Designing a minibinder against single-stranded DNA-binding protein

The target is single-stranded DNA-binding protein from Bacillota.

Target sequence: MLNNCIIMGRLTADPELRHTNSGVACCSFTLAVERDGKPNEQTGQRAADFIDCTAWRNTAEFICKWFSKGRVAVAAGRMQTRTWKDRHDQSRKSTELQVESMYFADSRKDAAADVPLADDDLPGAWTELSGSEPLPFL

Starting binder sequence: SPSEKELDELYDYIAPYVAEALRRKERGDPDADDDPDSNRIVRELSAETLRELLDAARRRDARRVMRILRRFAERFKMFRMFYENMKALQ

Predicted structure:
């Protein structure tokens, strides 16, 4: 069935190349996608969506070689979900973009631009706490 | 310029990628990679096409490299990524 997602965003950190037990290359990274709207008056930064991305095999190796923190990229791929149990045995769902193609969307000198903070200051709790706190909008 | 350096480094990525594909084809081992797209490149492209692409990449012959990559960009993800990213750097 059709599943195609294309986003443009800035890498929040250098991608990390890893290998599975069977030796398959895998790369994980996060793209910061600025929302429309006015910058926050206190920080001067726009709100952003932080989209978790995964790539595999030769695509993963290419991404880790050519993309680094602060670069702007166009990522095209498929949305993929994964269900897992947290430490309280509750079902959780993670959603990632499985990247099939990755393209430069800047020049190298633009890569020095400030990257919005990653999830370090997420409201609430659902990503860092051992407890079961509700999602921020709930 | 930074773009010229990045383009030169992209040629240095493309050339060994294609050289390995050509080696696999010549030794009869097209499925040695765990990447299905790369294995399809070895199976479906002729040794002559792979040699031409390798020579063009080593010579930094952008016209020939882009011509070959464009012809196959719709069929192979790696060639599409090479093509579009070379366009972005030129």
């Amino acid at each position: 069935m059709l599943n195609n997602c294309i986003i443009m965003g800035r890498l929040t950190a250098d991608p990390e190349l890893r290998h599975t037990n069977s030796g398959v290359a895998c790369c994980s990274f996060t793209l910061a996608v600025e929302r429309d709207g006015k910058p926050n008056e206190q920080t001067g930064q726009r709100a952003a969506d932080f989209i978790d991305c995964t790539a595999w095999r030769n695509t993963a190796e290419f991404i880790c070689k050519w993309f680094s923190k602060g670069r702007v990229a166009v990522a095209a791929g498929r949305m993929q979900t994964r269900t897992w149990k947290d430490r309280h045995d509750q079902s959780r769902k993670s959603t990632e973009l499985q990247v099939e193609s990755m393209y430069f969307a800047d020049s190298r000198k633009d890569a020095a631009a400030d990257v919005p903070l990653a999830d370090d200051d997420l409201p609430g709790a659902w990503t860092e706490l051992s407890g079961s706190e509700p999602l921020p909008f709930l | 310029s930074p773009s010229e350096k990045e383009l030169d480094e992209l040629y240095d990525y493309i050339a060994p990628y294609v050289a390995e594909a050509l080696r696999r084809k010549e030794r009869g081992d097209p499925d040695a990679d765990d990447d299905p797209d790369s294995n399809r490149i070895v199976r479906e492209l002729s040794a002559e096409t792979l040699r031409e692409l390798l020579d063009a990449a080593r010579r930094r012959d952008a016209r020939r490299v882009m011509r070959i990559l464009r012809r196959f960009a719709e069929r192979f993800k790696m060639f599409r990524m090479f093509y579009e990213n070379m366009k972005a750097l030129q």

Every structure and every effect on binding here is a computed estimate, presumably reasonable but not measured.

Q: How should the candidate E6->L + D35->R + E84->M + N85->Y rank against the starting design?

A: Below it in predicted binding, so the start is kept. Originally, the binder's E6 forms a salt bridge with target R71, D35 hydrogen-bonds to target N58, E84 rests against target Y103, and N85 hydrogen-bonds to the target backbone at M102 and F104. The candidate cannot be placed reliably, and no single replacement can be blamed.

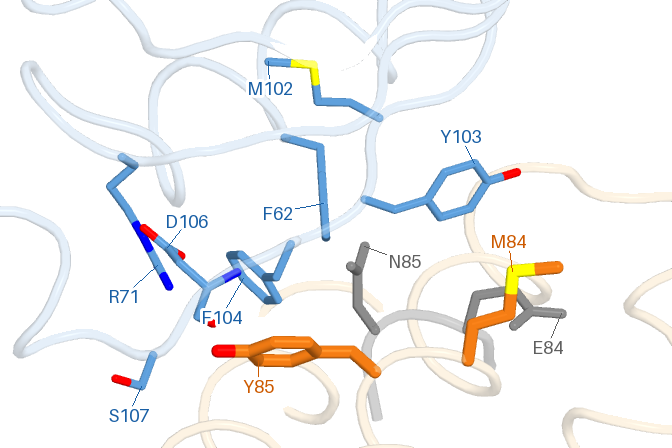
N85->Y and E84->M near target M102, Y103 and F104, with old side chains gray, new ones orange and target residues blue. Only one of the repeated predictions is pictured each time, with dashes for its possible hydrogen bonds; the text counts only contacts that most of the models share.

Q: Does D34->M + N85->D compromise recognition of the target?

A: Yes, predicted recognition is compromised, and the binder's placement becomes uncertain. Binder D34 had a backbone hydrogen bond with target R57. At binder position 85, aspartate lacks asparagine's hydrogen-bond donor, which may spoil the pairing with the target backbone.

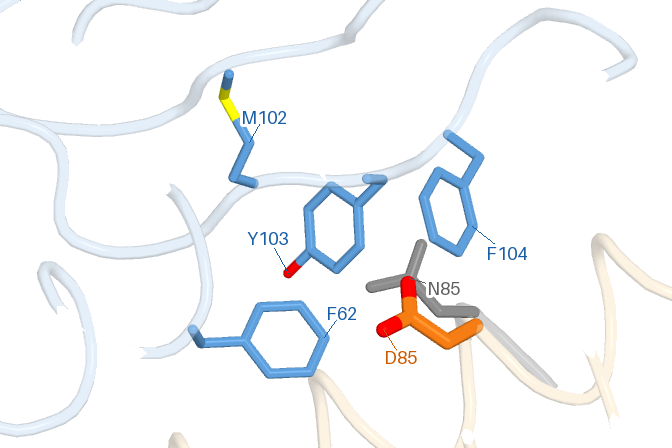
N85->D beside target F62, M102, Y103 and F104.

Q: Is E6->M + M86->L a weaker or stronger partner for the target?

A: Far stronger, by prediction, and it becomes the best design so far. Position 6, in the binder's first helix, trades its salt bridge for contact with the target's aromatic F62, W66 and F104. The binder shifts, and its E9 gains a salt bridge with target K65 while its L10 loses contact. Binder residue 86 has no steady contact before or after, so methionine covering the rings is the likelier cause, though it is not tested alone.

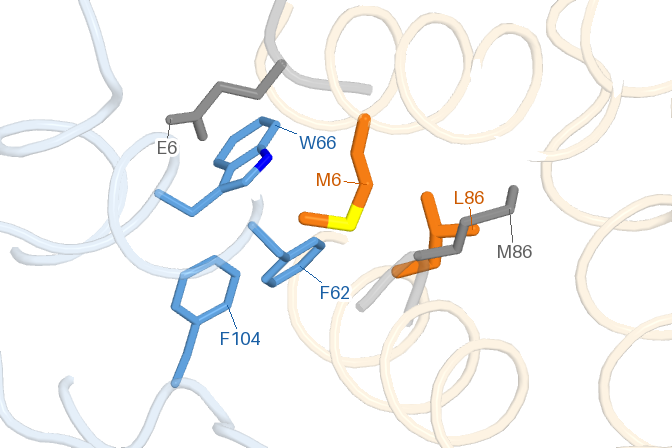
E6->M and M86->L, with target F62, W66 and F104.

Q: Does L10->M make the binder bind better?

A: Yes, predicted binding goes up, and the replacement is carried forward. Where leucine had lost touch, methionine reaches target F62, W66 and F104, probably helped by its longer, flexible chain. As the binder resettles, its Y13 meets target F62, K65 and W66, while its M6 lets go of F62.

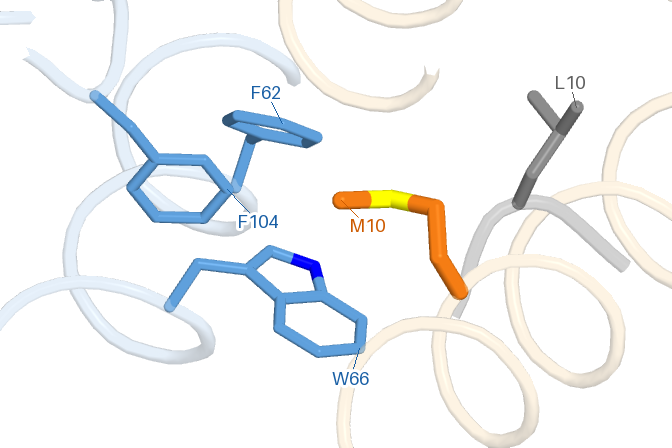
L10->M beside target F62, W66 and F104.

Q: If D33->S + D35->P were made, would binding suffer?

A: Yes, modelled binding would suffer badly. In this binder loop, D33 only grazes target N58, but D35 lies against target R57 and N58 and hydrogen-bonds to the N58 backbone. Neither new residue holds a contact, and binder D34 and S38 lose their hydrogen bonds too. Proline cannot supply aspartate's side-chain bond and may also distort the loop.

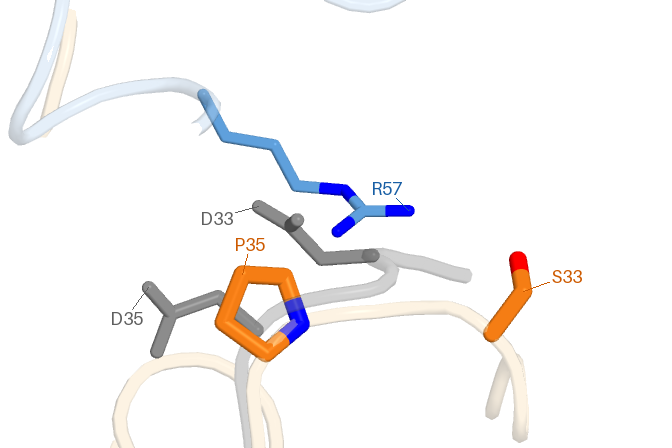
D35->P and D33->S, with target R57.

Q: How should S3->Q rank against the best design so far?

A: Far below it in predicted binding. The binder's serine hydrogen-bonds to the target backbone at R108 and K109, whereas glutamine finds no lasting partner. The binder also moves, taking its M10 off the aromatic patch, which may explain the size of the drop.

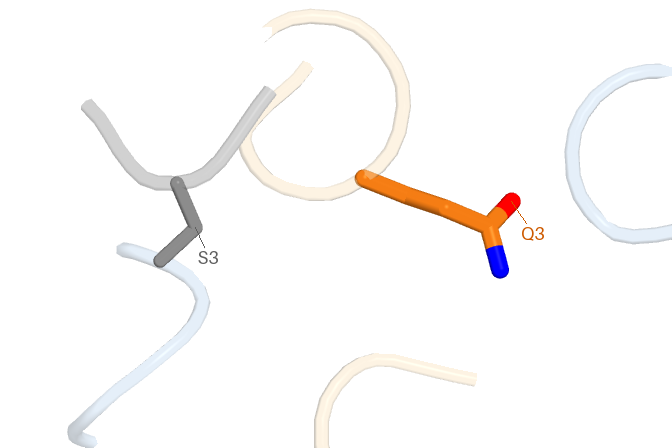
S3->Q, with no target residue near enough to draw.

Q: Does R80->L compromise recognition of the target?

A: Yes, predicted recognition is severely compromised, with no dependable binding arrangement. R80, in the binder's fifth helix, lies against target Y103 and hydrogen-bonds to it. Leucine is shorter and cannot form that bond, so reach and polarity may both matter.

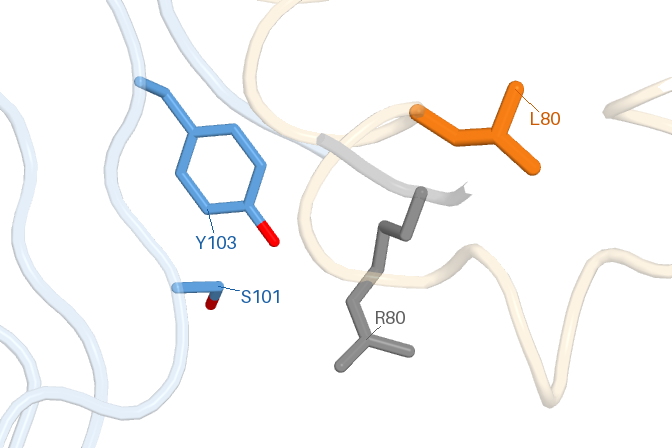
R80->L near target S101 and Y103.

Q: Is L89->E a weaker or stronger partner for the target?

A: Much weaker, the prediction suggests, and where it would sit is unclear. Binder L89 rests on target F104, and a charged carboxylate is presumably a poor companion for that nonpolar ring.

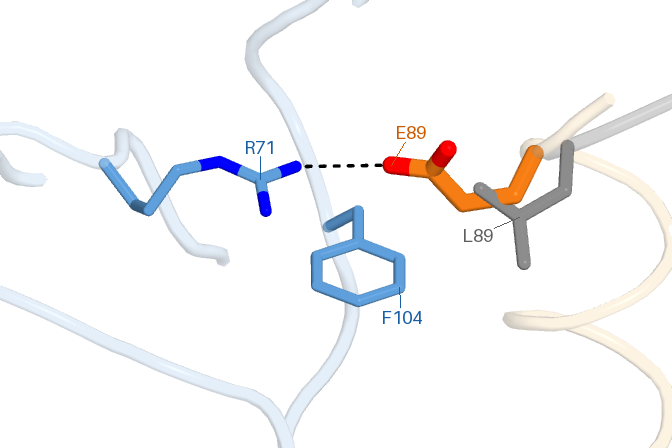
L89->E near target R71 and F104.

Q: Does D35->F improve binding?

A: No, it is predicted to bind far worse, and no trustworthy complex emerges. Phenylalanine cannot reproduce aspartate's hydrogen bond to the backbone of target N58, and it removes a negative charge that probably suits the neighboring target R57.

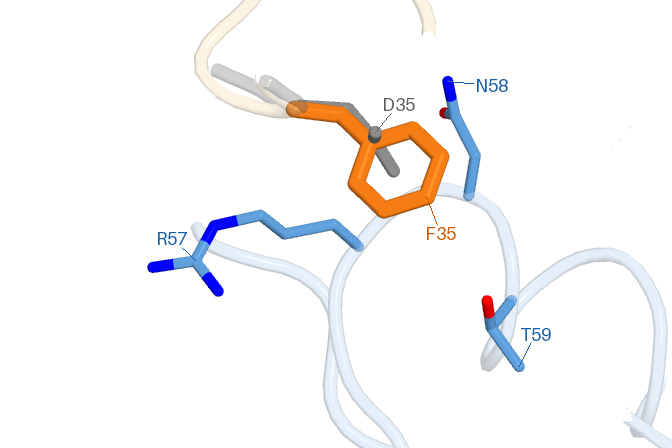
D35->F beside target R57, N58 and T59.

Q: If D8->R + Y11->L + E52->A + R64->A were made, would binding suffer?

A: No, computed binding would actually improve, and all four join the best design so far. None of these positions touches the target steadily, before or after. Binder D35 gains a hydrogen bond to target N58, but the contacts do not reveal which replacement helps, or how.

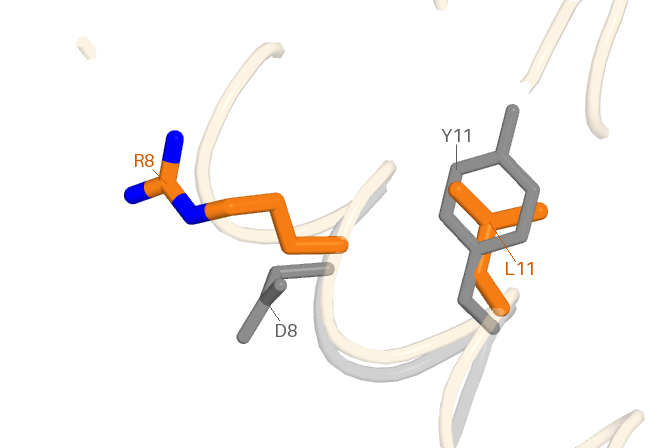
D8->R and Y11->L, with no target residue near enough to draw.

Q: Where should Y17->F rank against the best design so far?

A: About level in predicted binding, so it is not adopted. Either ring only brushes target N58, suggesting that the hydroxyl adds little. Binder S38 loses its hydrogen bond to N58 without evident cost.

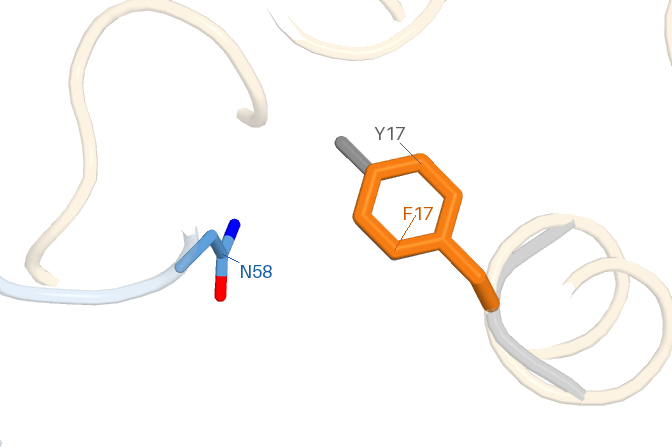
Y17->F near target N58.

Q: Does R71->F + K77->D in the binder compromise recognition?

A: Yes, predicted recognition falls sharply. The new phenylalanine reaches target L122 and W126, where arginine had no steady contact. However, binder K77 had hydrogen-bonded to target T59 and leaned on target E100. Aspartate loses that bond and puts a negative charge near E100, which may outweigh the new contacts.

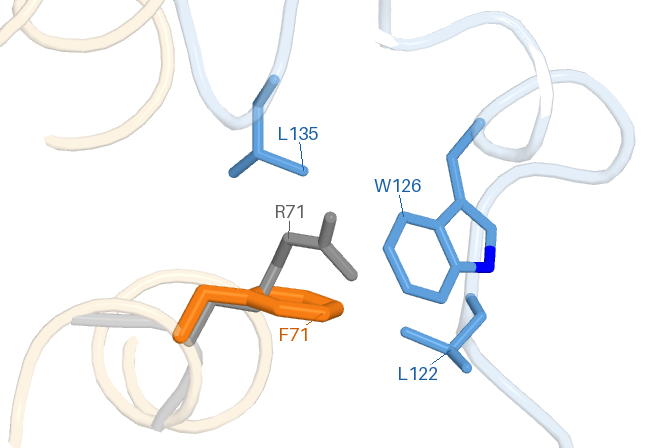
Binder R71->F with target L122, W126 and L135.

Q: Is E74->G a weaker or stronger partner for the target?

A: Apparently neither, as modelled, and E74 stays. The binder shifts, but neither residue at this spot in its fourth helix engages the target consistently.

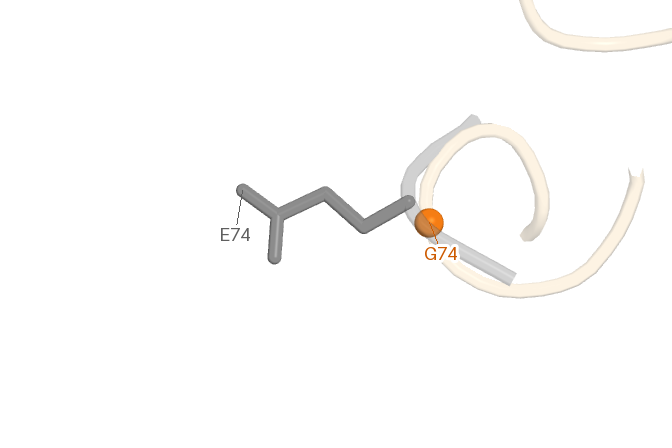
E74->G, with no target residue near enough to draw.

Q: Does D35->T + F72->V make the binder bind better?

A: No, predicted binding is far worse. Threonine only skims target R57 and loses aspartate's hydrogen bonds to target N58, while binder D34 loses its bond to R57. Binder position 72 has no steady contact either way, so the loop is the likelier culprit, although valine could disturb the binder's own fold.

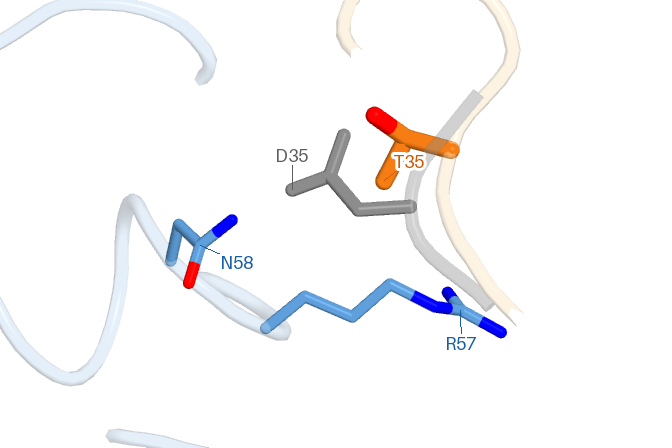
D35->T beside target R57 and N58.

Q: If D35->Q + M81->L were made, would binding suffer?

A: Yes, it is expected to suffer. Glutamine is polar, yet hardly meets target R57 and N58. Leucine keeps methionine's contacts with target F62, S101 and Y103 but misses T59 and M102. Either loss could contribute.

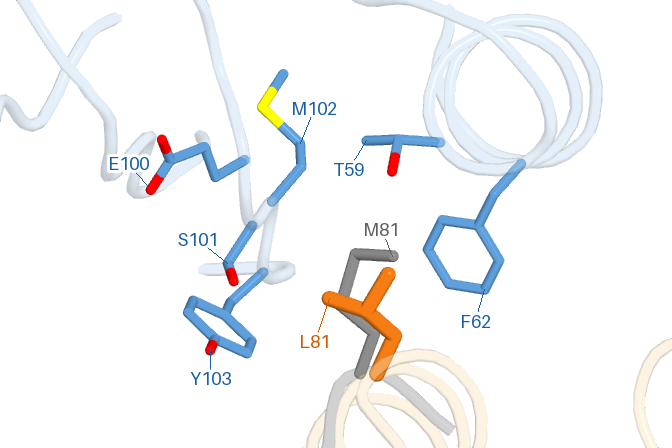
M81->L among target T59, F62, S101, M102 and Y103.

Q: How should D33->E + M81->Q rank against the best design so far?

A: Far below it in predicted binding. Binder residue 33 still only grazes target N58. Glutamine at 81 keeps target F62 and adds a hydrogen bond to the target's M102 backbone, but gives up methionine's snug fit against T59, S101 and Y103. That bond seems a poor exchange for broad nonpolar contact.

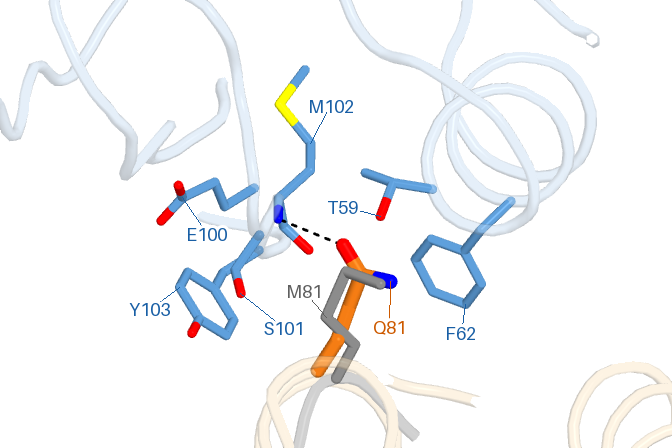
M81->Q among target T59, F62, S101, M102 and Y103.

Q: Does M10->H compromise recognition of the target?

A: Yes, greatly, in the prediction. Histidine retains target W66 and F104 but loses F62, and binder D35 loses its bond to the target's N58 backbone. Binder R70 gains a bond to the target's V115 backbone, apparently too little to compensate. A rigid, polar ring probably fits the aromatic patch less well than methionine.

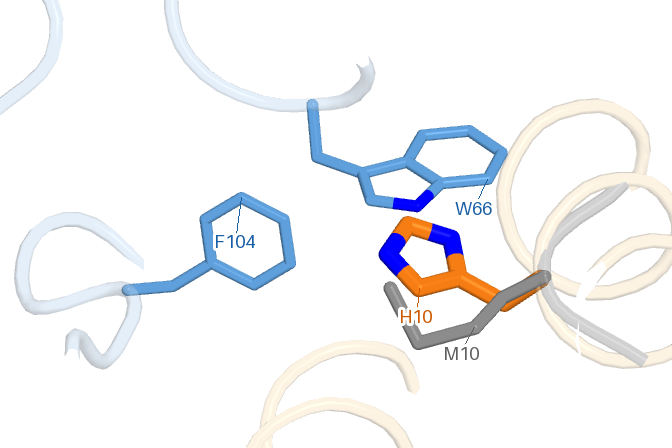
M10->H beside target W66 and F104.

Q: Is M6->S + I68->M + K77->L + A88->Q a weaker or stronger partner?

A: Weaker, it appears from the prediction. Binder M68 gains contact with target L122, and binder Q88 adds target S107 while keeping F104. But serine largely abandons target W66 and F104, and leucine loses lysine's hydrogen bond to target T59. These losses plausibly outweigh the gains, though the effects cannot be separated.

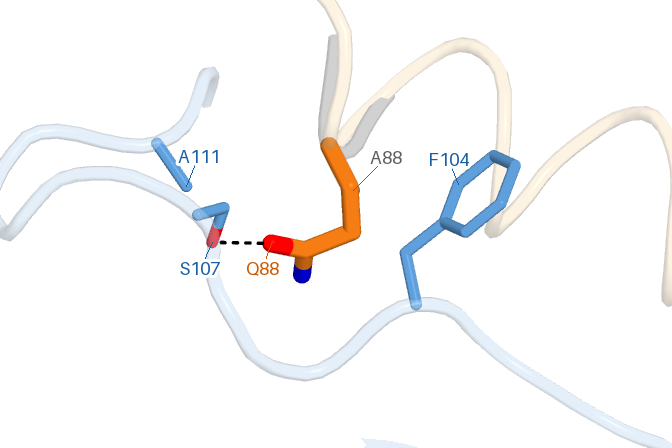
A88->Q near target F104, S107 and A111.

Q: Does M10->I + N85->I improve binding?

A: No, modelled binding is far worse, and the binder finds no convincing position. Its M10 had covered target F62, W66 and F104, and its N85 had hydrogen-bonded to the target backbone at M102 and F104. Isoleucine has less reach than methionine and lacks asparagine's amide, so both replacements may hurt.

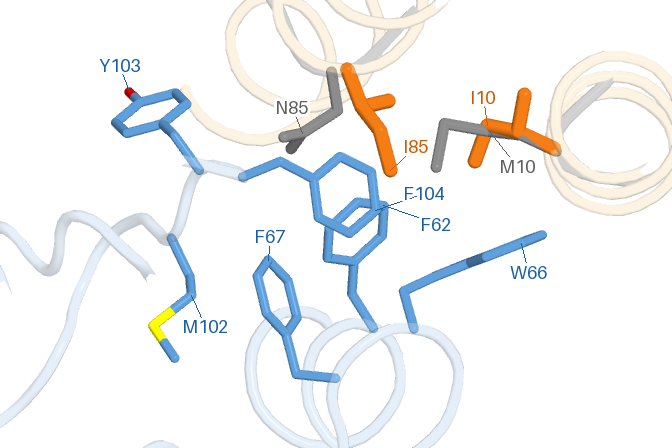
N85->I and M10->I, with target F62, W66, M102 and F104.

The best design overall carries E6->M + D8->R + L10->M + Y11->L + E52->A + R64->A + M86->L and is predicted to bind far better than the start.

Final binder sequence: SPSEKMLREMLDYIAPYVAEALRRKERGDPDADDDPDSNRIVRELSAETLRALLDAARRRDARAVMRILRRFAERFKMFRMFYENLKALQ

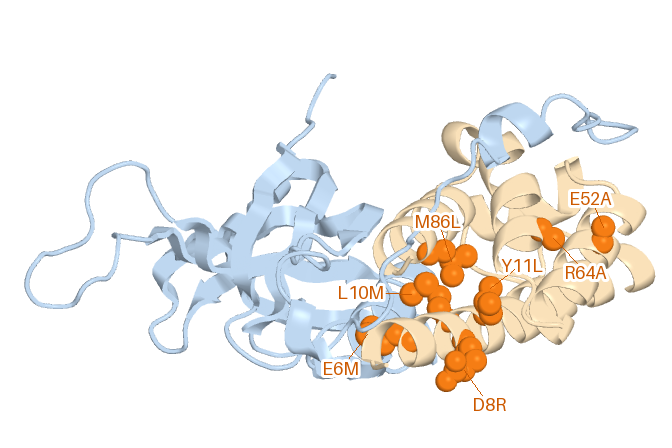
The whole final complex, with the target pale blue, the binder pale orange and side chains that differ from the start as orange spheres.

The predictions favor a binder that covers the target's F62, W66 and F104 with largely nonpolar side chains: flexible methionines at binder positions 6 and 10, supported by Y13, F82 and L89. Along the target's E100 to F104 strand and nearby T59, they favor methionine at binder position 81, long positive side chains at 77 and 80, and asparagine at 85 to bond with the backbone, although 77, 81 and 85 are only changed alongside other positions. At target R57 and N58, they favor aspartate at binder position 35, since every candidate that replaces it falls behind.

The predictions argue against polar or charged replacements at binder positions 10, 81 and 89, against lengthening the binder's serine 3 to glutamine, and against trading central hydrogen bonds for contacts near target L122 and W126.